The target is 4a-hydroxytetrahydrobiopterin dehydratase from Chloroflexota.

Target sequence: MEELANQKCVACDRGAPKADDGLIHQFLQTSDDWDLVKEDDIPKLMRIYKFNNFKSALEFSNLIGDMAEEEGHHPLIITEWGKVTIKWWTHKIKNLHLNDLIAAAKTENLYINVSQ

Starting minibinder: NKLSFDYEEDDDGRIYLKIEKGDNVVYGELEPDPEKDNMYNARLRKFRRKDGDDDDDDFVYEEEEQLILPDFPDLDKLIAKVVRKAKRYFDIDQ

Predicted complex (target, then binder):
């Protein structure tokens, strides 16, 4: 959803509500390369990005890191030769928060911009 | 080294999927959600055949992924989606 990428992440505490299920499902319907995965009963938004070498993968990872610092919300980034795995979830609630959808959408826009 | 897959559905609507390419084997168990229509909870488990022998018990368990798959009323589309995700997650298509 392009409107998600224009939103700003907000402060989140342990009492924050989980992301709306309808919004999660809508995001997944419009973003085929993103997946809802479950690890240790914690739902996470995940995407794998492929690259031709380690340098490009690391450069993309740093772009995500810069965005995460700006938003105050941080993902798991796994950088390998030719591959970056990104996982968004909110640790304090052990679940998905609206911030995770916002961040996933911003991650996607960063990728689109560097692949043009 | 062509990728092949097969699946079967049991009486409860659970789907058992097997994906093969070379020495890589992925078993998928797709369970329909008991409350939400057309939603599946999938567990994908990757094994690798150790010595290339095609009928022995030398499989090495390598990794697992669990997926939540909402809104899949069409079984063929569900299976195609899961096969596509397995190829990407486990690098079995290079």
């Amino acid at each position: 959803m392009e409107e998600l990428a224009n939103q700003k992440c907000v402060a989140c505490d342990r009492g924050a509500p989980k992301a709306d299920d309808g919004l999660i499902h809508q995001f997944l319907q419009t973003s085929d390369d993103w997946d809802l995965v479950k690890e240790d009963d914690i739902p996470k938004l995940m995407r794998i990005y492929k690259f031709n070498n380690f340098k490009s993968a690391l450069e993309f990872s740093n772009l995500i890191g810069d965005m995460a610092e700006e938003e105050g919300h941080h993902p798991l980034i796994i950088t390998e030769w030719g591959k970056v795995t990104i996982k968004w979830w909110t640790h304090k609630i052990k679940n998905l928060h609206l911030n995770d959808l916002i961040a996933a959408a911003k991650t996607e826009n960063l990728y689109i911009n560097v692949s043009q | 080294n062509k990728l092949s897959f097969d699946y079967e559905e049991d009486d409860d609507g659970r789907i058992y999927l097997k994906i093969e390419k070379g020495d890589n084997v992925v078993y998928g168990e797709l369970e329909p959600d008991p409350e939400k229509d057309n939603m599946y909870n999938a567990r994908l488990r990757k094994f690798r055949r150790k010595d290339g022998d095609d009928d022995d018990d030398d499989f090495v368990y390598e990794e697992e992924e669990q997926l939540i798959l909402p809104d899949f009323p069409d079984l063929d589309k569900l299976i195609a989606k899961v096969v596509r995700k397995a190829k990407r997650y486990f690098d079995i298509d290079q």

All structures and effects on binding described here were predicted by computer, not measured at the bench.

## Trial 1: K36A and R84Y

My read on K36A with R84Y was no real difference in predicted affinity. Alanine in the binder's loop gave up a salt bridge to target D21, while tyrosine on its helix traded a salt bridge to target D32 for a hydrogen bond to D33. Binder D91 also lost its salt bridges to target K50 and K83. New packing, including binder M39 against target I24 and H25, may have compensated. The starting sequence remained the working design.

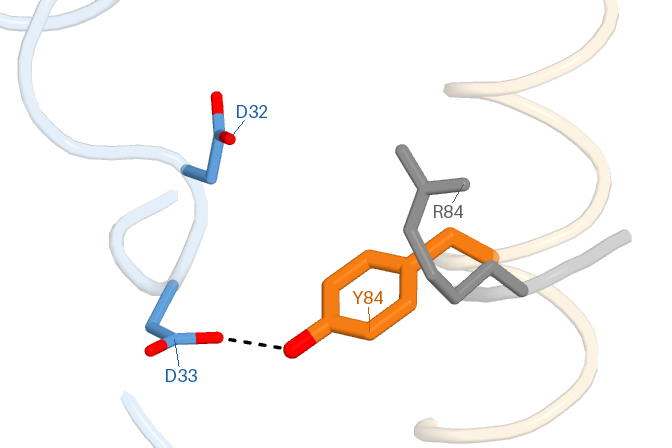
R84Y beside target D32 and D33, with the old side chain gray, the new one orange and target residues blue. Throughout, dashed lines are the polar contacts of just the one model drawn; a bond that most other predictions lack is treated as absent in the text.

## Trial 2: D91N

With D91N, the binder was predicted to bind less tightly. This loop aspartate had paired with target K50 and K83, and the neutral variant could not be placed reliably on the target. Lost charge is a tempting explanation, but those bridges had vanished in trial 1 without net cost.

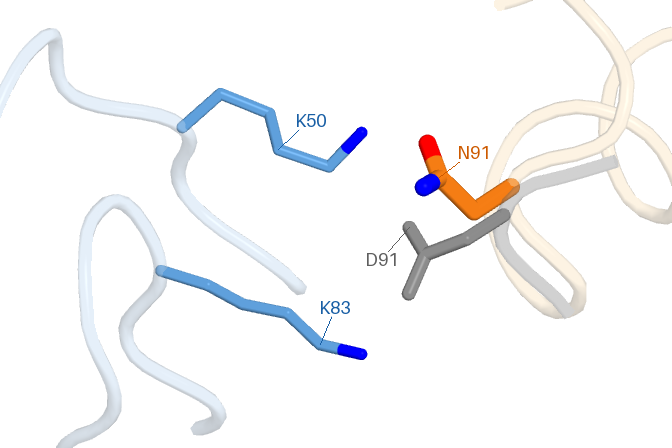
D91N with target K50 and K83.

## Trial 3: I68N

For I68N, the computed verdict was unfavorable. I68, on the binder's fifth strand, had paired backbone to backbone with target L36 and packed against it. The variant had no dependable binding geometry, so I could only infer that a polar amide suited the leucine poorly.

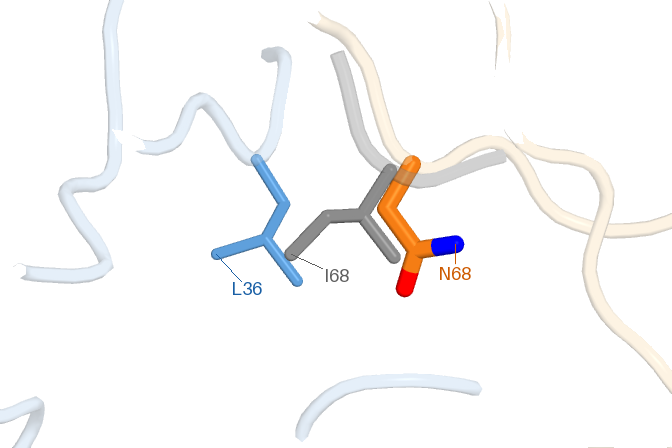
I68N beside target L36.

## Trial 4: I68P and K85R

I68P with K85R left the modelled binder holding far less tightly, with no convincing placement. Proline lacks the amide hydrogen used in strand pairing, which plausibly broke the link to target L36. However, binder K85 had engaged target D35 and the backbone of D32, so its replacement could also have contributed.

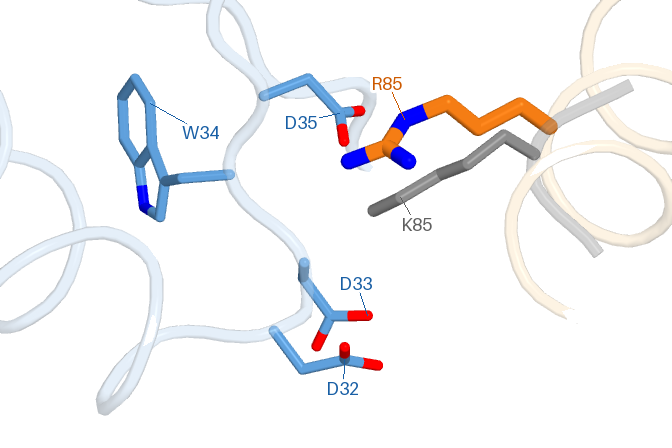
K85R near target D32 through D35, with the variant laid onto the earlier design's pose.

## Trial 5: K36E, Q66F and D91N

The predicted effect of K36E, Q66F and D91N was detrimental. Glutamate reversed the charge that had attracted target D21, and phenylalanine replaced a glutamine lying against target K38. The complex was too uncertain to interpret, and D91N had already been unfavorable alone.

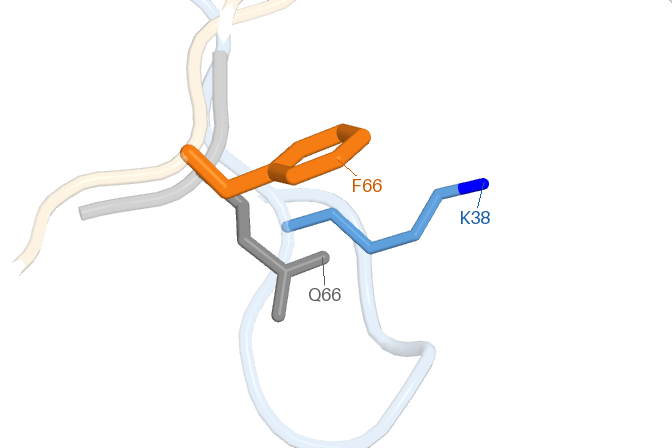
Q66F beside target K38.

## Trial 6: K36R and N38L

In the predictions, K36R with N38L appeared to boost binding. Arginine kept the salt bridge to target D21 and added packing there, despite approaching the positive target K18. Binder position 38, previously without a steady partner, gained a backbone hydrogen bond to target H25. Binder M39 settled against target I24 and H25, and binder P70 against target Q29, while binder D91 lost its bridges. A closer fit along this target helix may explain the gain. Both changes entered the working design.

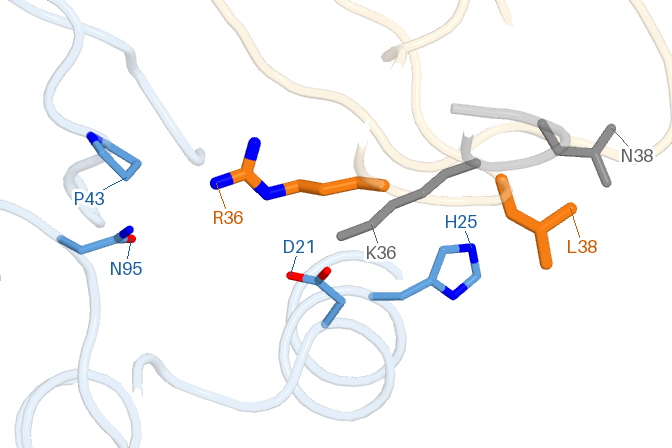
K36R and N38L near target D21, H25, P43 and N95, with the old binder laid onto the new pose.

## Trial 7: N24A

I read N24A as making no real difference to computed affinity. Neither side chain at this position on the binder's third strand made lasting contact with the target, and the change was not kept.

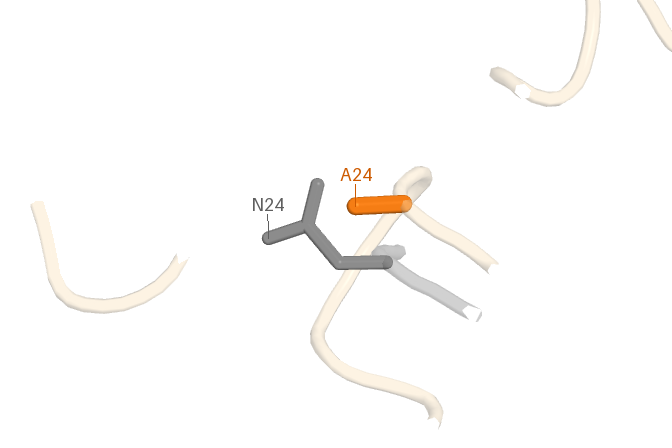
N24A, with no target residue close enough to draw.

## Trial 8: R36W, I68V and P70V

With R36W, I68V and P70V, predicted binding was much weaker. Tryptophan lay against target D21 and L36 but could not form a salt bridge. The shorter V68 only grazed target L36, and V70 lost proline's packing on target H25, L28 and Q29. The grip on both helix and strand seemed to loosen, though no single change could be blamed.

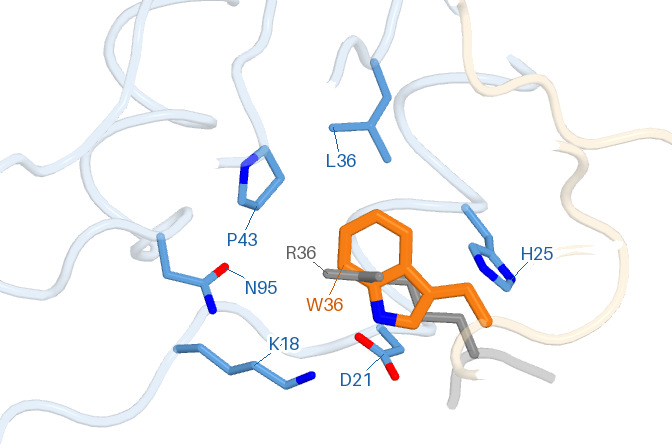
R36W among target K18, D21, H25, L36, P43 and N95.

## Trial 9: M39F

Looking at M39F, the modelled verdict was favorable. Phenylalanine, on the binder's fourth strand, covered target I24 and H25 as methionine had, and its rigid ring perhaps fitted that helical surface better. The backbone hydrogen bond to target H25 passed from binder L38 to P70. The gain came despite lost salt bridges from binder R36 and K81 to target D21 and D32, respectively. M39F was carried forward.

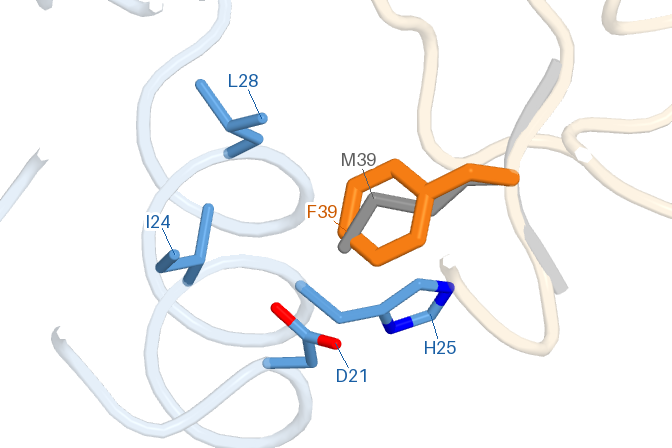
M39F with target D21, I24, H25 and L28.

## Trial 10: E35L, E65R and I68E

E35L, E65R and I68E left the binder with far weaker predicted binding. Binder L35 and R65 found no steady partners. E68 kept the pairing and packing with target L36 and even added a salt bridge to target K38, so the contacts did not explain the loss. I suspected a cost for holding a carboxylate against leucine.

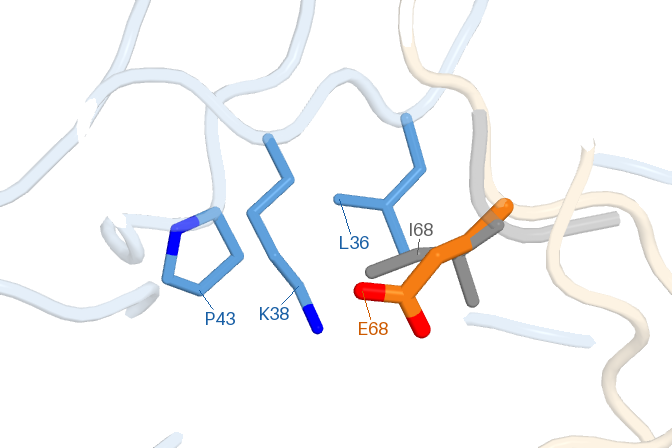
I68E near target L36, K38 and P43.

## Trial 11: N41A, E65D and Y89N

The computed effect of N41A, E65D and Y89N was detrimental. Binder position 41 stayed off the interface, and shortening E65 removed its close approach to the like-charged target E39. On the binder's helix, N89 kept a hydrogen bond to target D35 but shed tyrosine's packing on D35, M46 and I48. Whether that caused the loss could not be separated out.

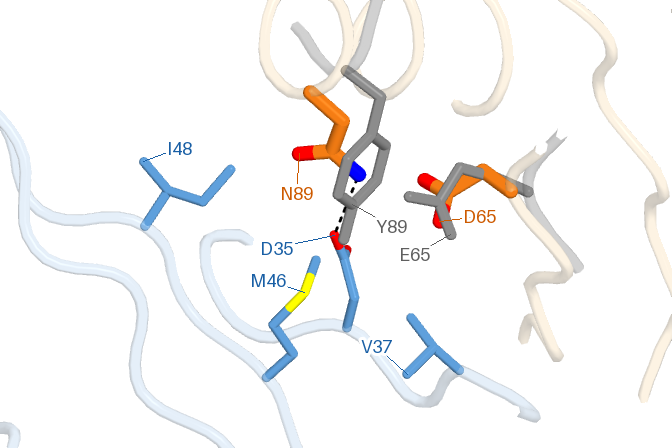
Y89N and E65D with target D35, V37, M46 and I48.

## Trial 12: Q66I and D71L

According to the modelling, Q66I with D71L severely compromised binding. I66 preserved the backbone pairing and packing with target K38. D71 had only brushed target Q29, and leucine merely skimmed H25 and Q29. Binder P70 lost its hydrogen bond to target H25, but such small shifts hardly accounted for so large a drop.

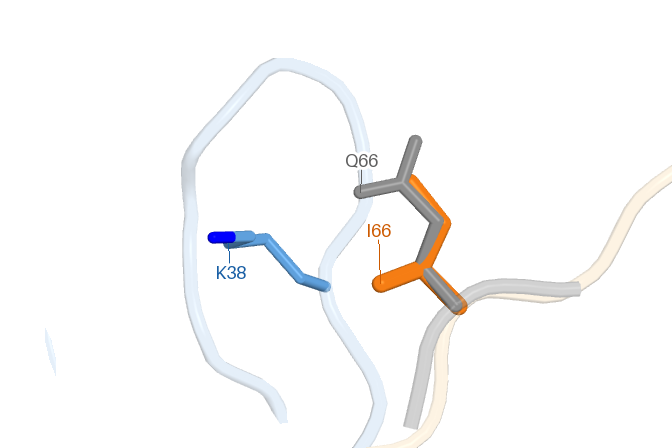
Q66I beside target K38.

## Trial 13: L67W and D71L

My read on L67W with D71L was a large loss in predicted affinity. Tryptophan rested on target V37 as leucine had. L71 made backbone hydrogen bonds to target H25 and Q29, while binder P70 again lost its own. D71L was common to this setback and the previous one, hinting that the loop preferred a polar residue, though it was never tested alone.

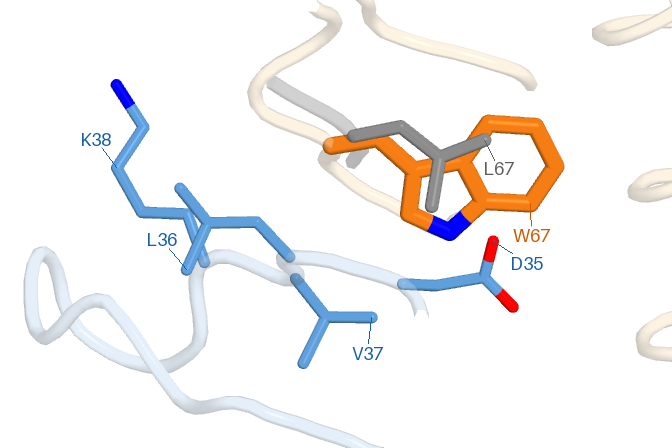
L67W along target D35, L36, V37 and K38.

## Trial 14: E65K, Q66I and Y89N

With E65K, Q66I and Y89N, the binder was predicted to bind more tightly. Lysine removed the like-charge approach to target E39 without finding a steady partner. I66 stayed paired with target K38, and N89 kept only the hydrogen bond to target D35. Elsewhere, binder K81 regained its bridge to target D32, binder K85 reached the backbone of target W34, and binder D71 gained a backbone hydrogen bond to target Q29.

Relieved repulsion and isoleucine's liking for strands may both have helped. Yet Q66I, Y89N and other replacements of E65 had all appeared in losing combinations, so the credit belonged to the set. All three joined the working design.

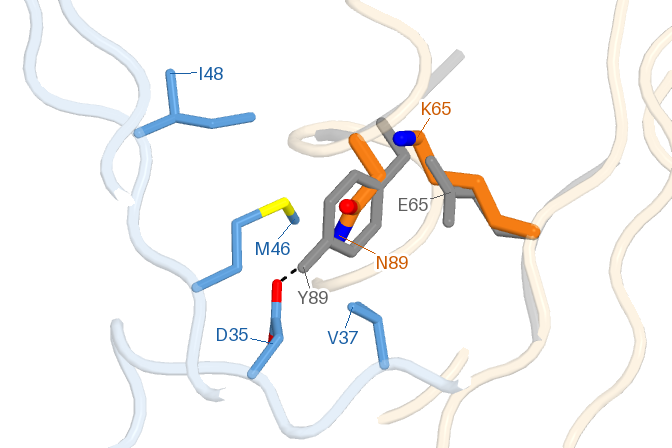
Y89N and E65K with target D35, V37, M46 and I48.

## Trial 15: K2P

For K2P, the predicted verdict was neutral. This position near the binder's N-terminus had no steady target contact before or after. Binder R36 lost its packing on target D21 without evident cost, and the change was set aside.

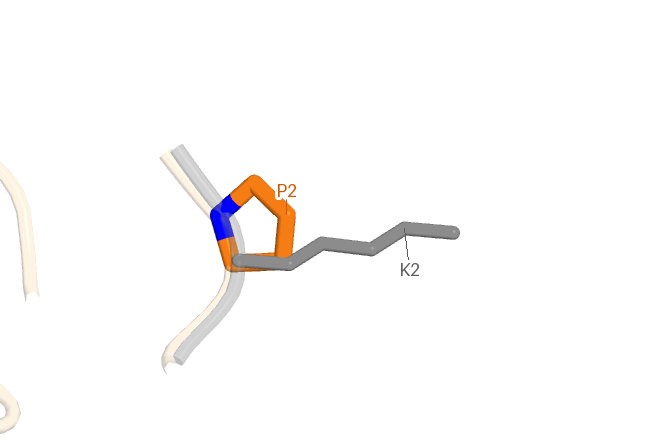
K2P, with no target residue near enough to show.

## Trial 16: L67W

L67W on its own left the modelled binder holding less tightly. The indole kept the contact with target V37 and spread onto D35, while binder R36 came near the like-charged target K38. Those contacts alone did not establish a cause; tryptophan may simply have been too bulky.

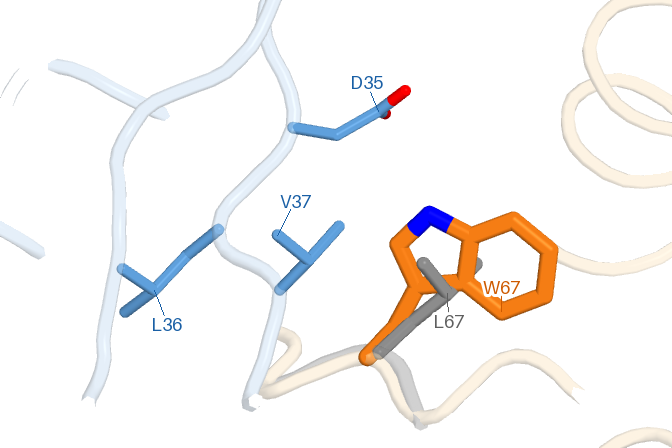
L67W beside target D35, L36 and V37.

## Trial 17: L67W, P70K and D71L

The predicted effect of L67W, P70K and D71L was strongly detrimental. W67 now paired with the backbone of target L36 and touched V37, K38 and P43, suggesting a shifted strand. Binder positions 70 and 71 let go of target H25, L28 and Q29, and the broader tryptophan contact apparently could not compensate.

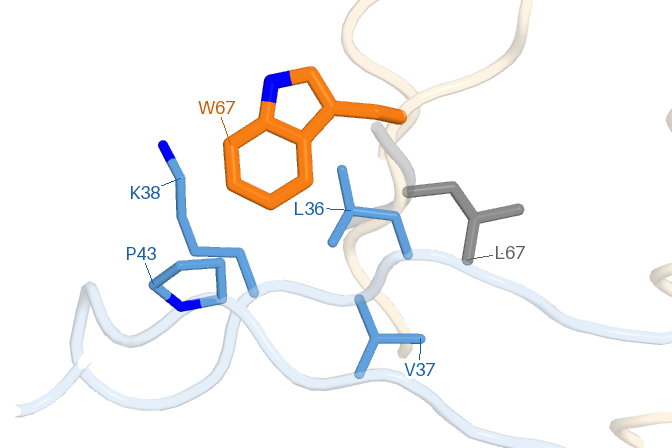
L67W with target L36, V37, K38 and P43.

## Trial 18: L67F

By the calculations, L67F appeared neutral. Like tryptophan in trial 16, phenylalanine touched target D35 and V37, with binder R36 near target K38. Similar contacts with a different outcome pointed toward ring size as tryptophan's problem. The working design kept leucine.

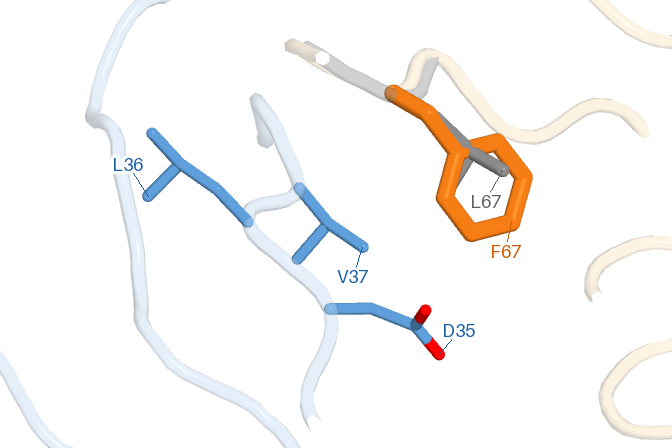
L67F beside target D35, L36 and V37.

## Trial 19: K50E, K65D and L69P

I read K50E, K65D and L69P as a large loss in computed affinity. Binder position 50 stayed out of contact, while P69 newly met target H25 and L28. Binder D65 took over the backbone pairing with target K38 from I66, and binder F39 left target I24. The proline had plausibly pushed the strand out of register.

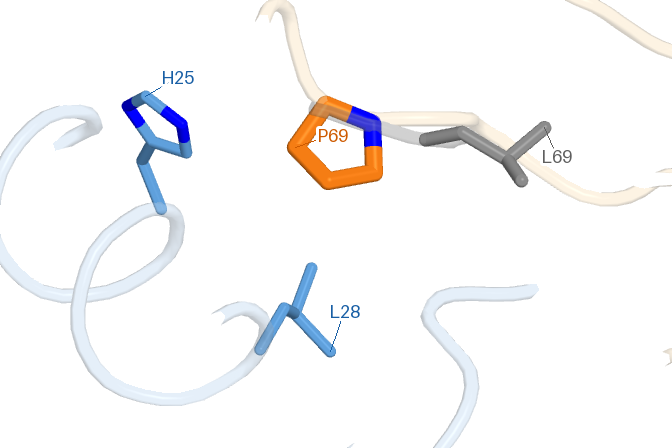
L69P near target H25 and L28.

## The resulting design

The best design was that of trial 14, carrying K36R, N38L, M39F, E65K, Q66I and Y89N. Its predicted binding was far better than the starting design's, and its interface was modelled with confidence.

Final sequence: NKLSFDYEEDDDGRIYLKIEKGDNVVYGELEPDPERDLFYNARLRKFRRKDGDDDDDDFVYEEEKILILPDFPDLDKLIAKVVRKAKRNFDIDQ

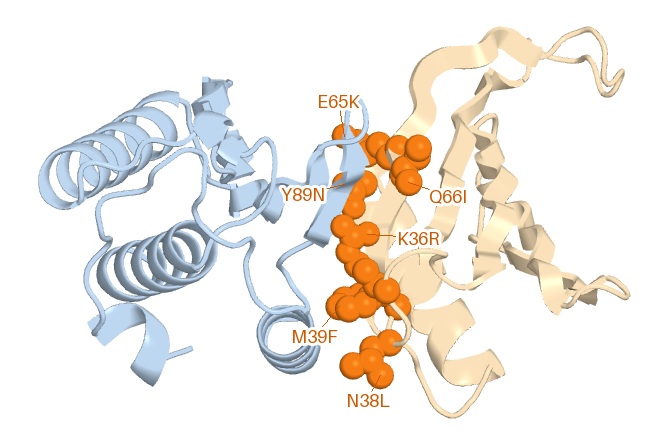
The final complex, with the target pale blue, the binder pale orange and side chains that differ from the start as orange spheres.

## What this target wants

The predictions favored a binder strand paired with target L36 and K38, carrying isoleucine at binder positions 66 and 68 and leucine or phenylalanine at 67 against target V37. Along the target helix, they favored an aromatic ring at binder 39 over target I24 and H25, and proline at binder 70 against target H25, L28 and Q29. The binder's R36 and L38 pair and its polar D71 accompanied that fit.

On the binder's helix, the favored design presented positive K81, R84, K85 and R88 to the acidic target D32, D33 and D35, with a hydrogen-bonding side chain at binder 89. It also kept binder D91 opposite target K50 and had lysine in place of an acid at binder 65.

The predictions disfavored asparagine at binder 68 or 91 and tryptophan at 67. On the less direct evidence of combined changes, they also argued against new prolines in the pairing strand, a charge at 68, replacing P70, and leucine at 71.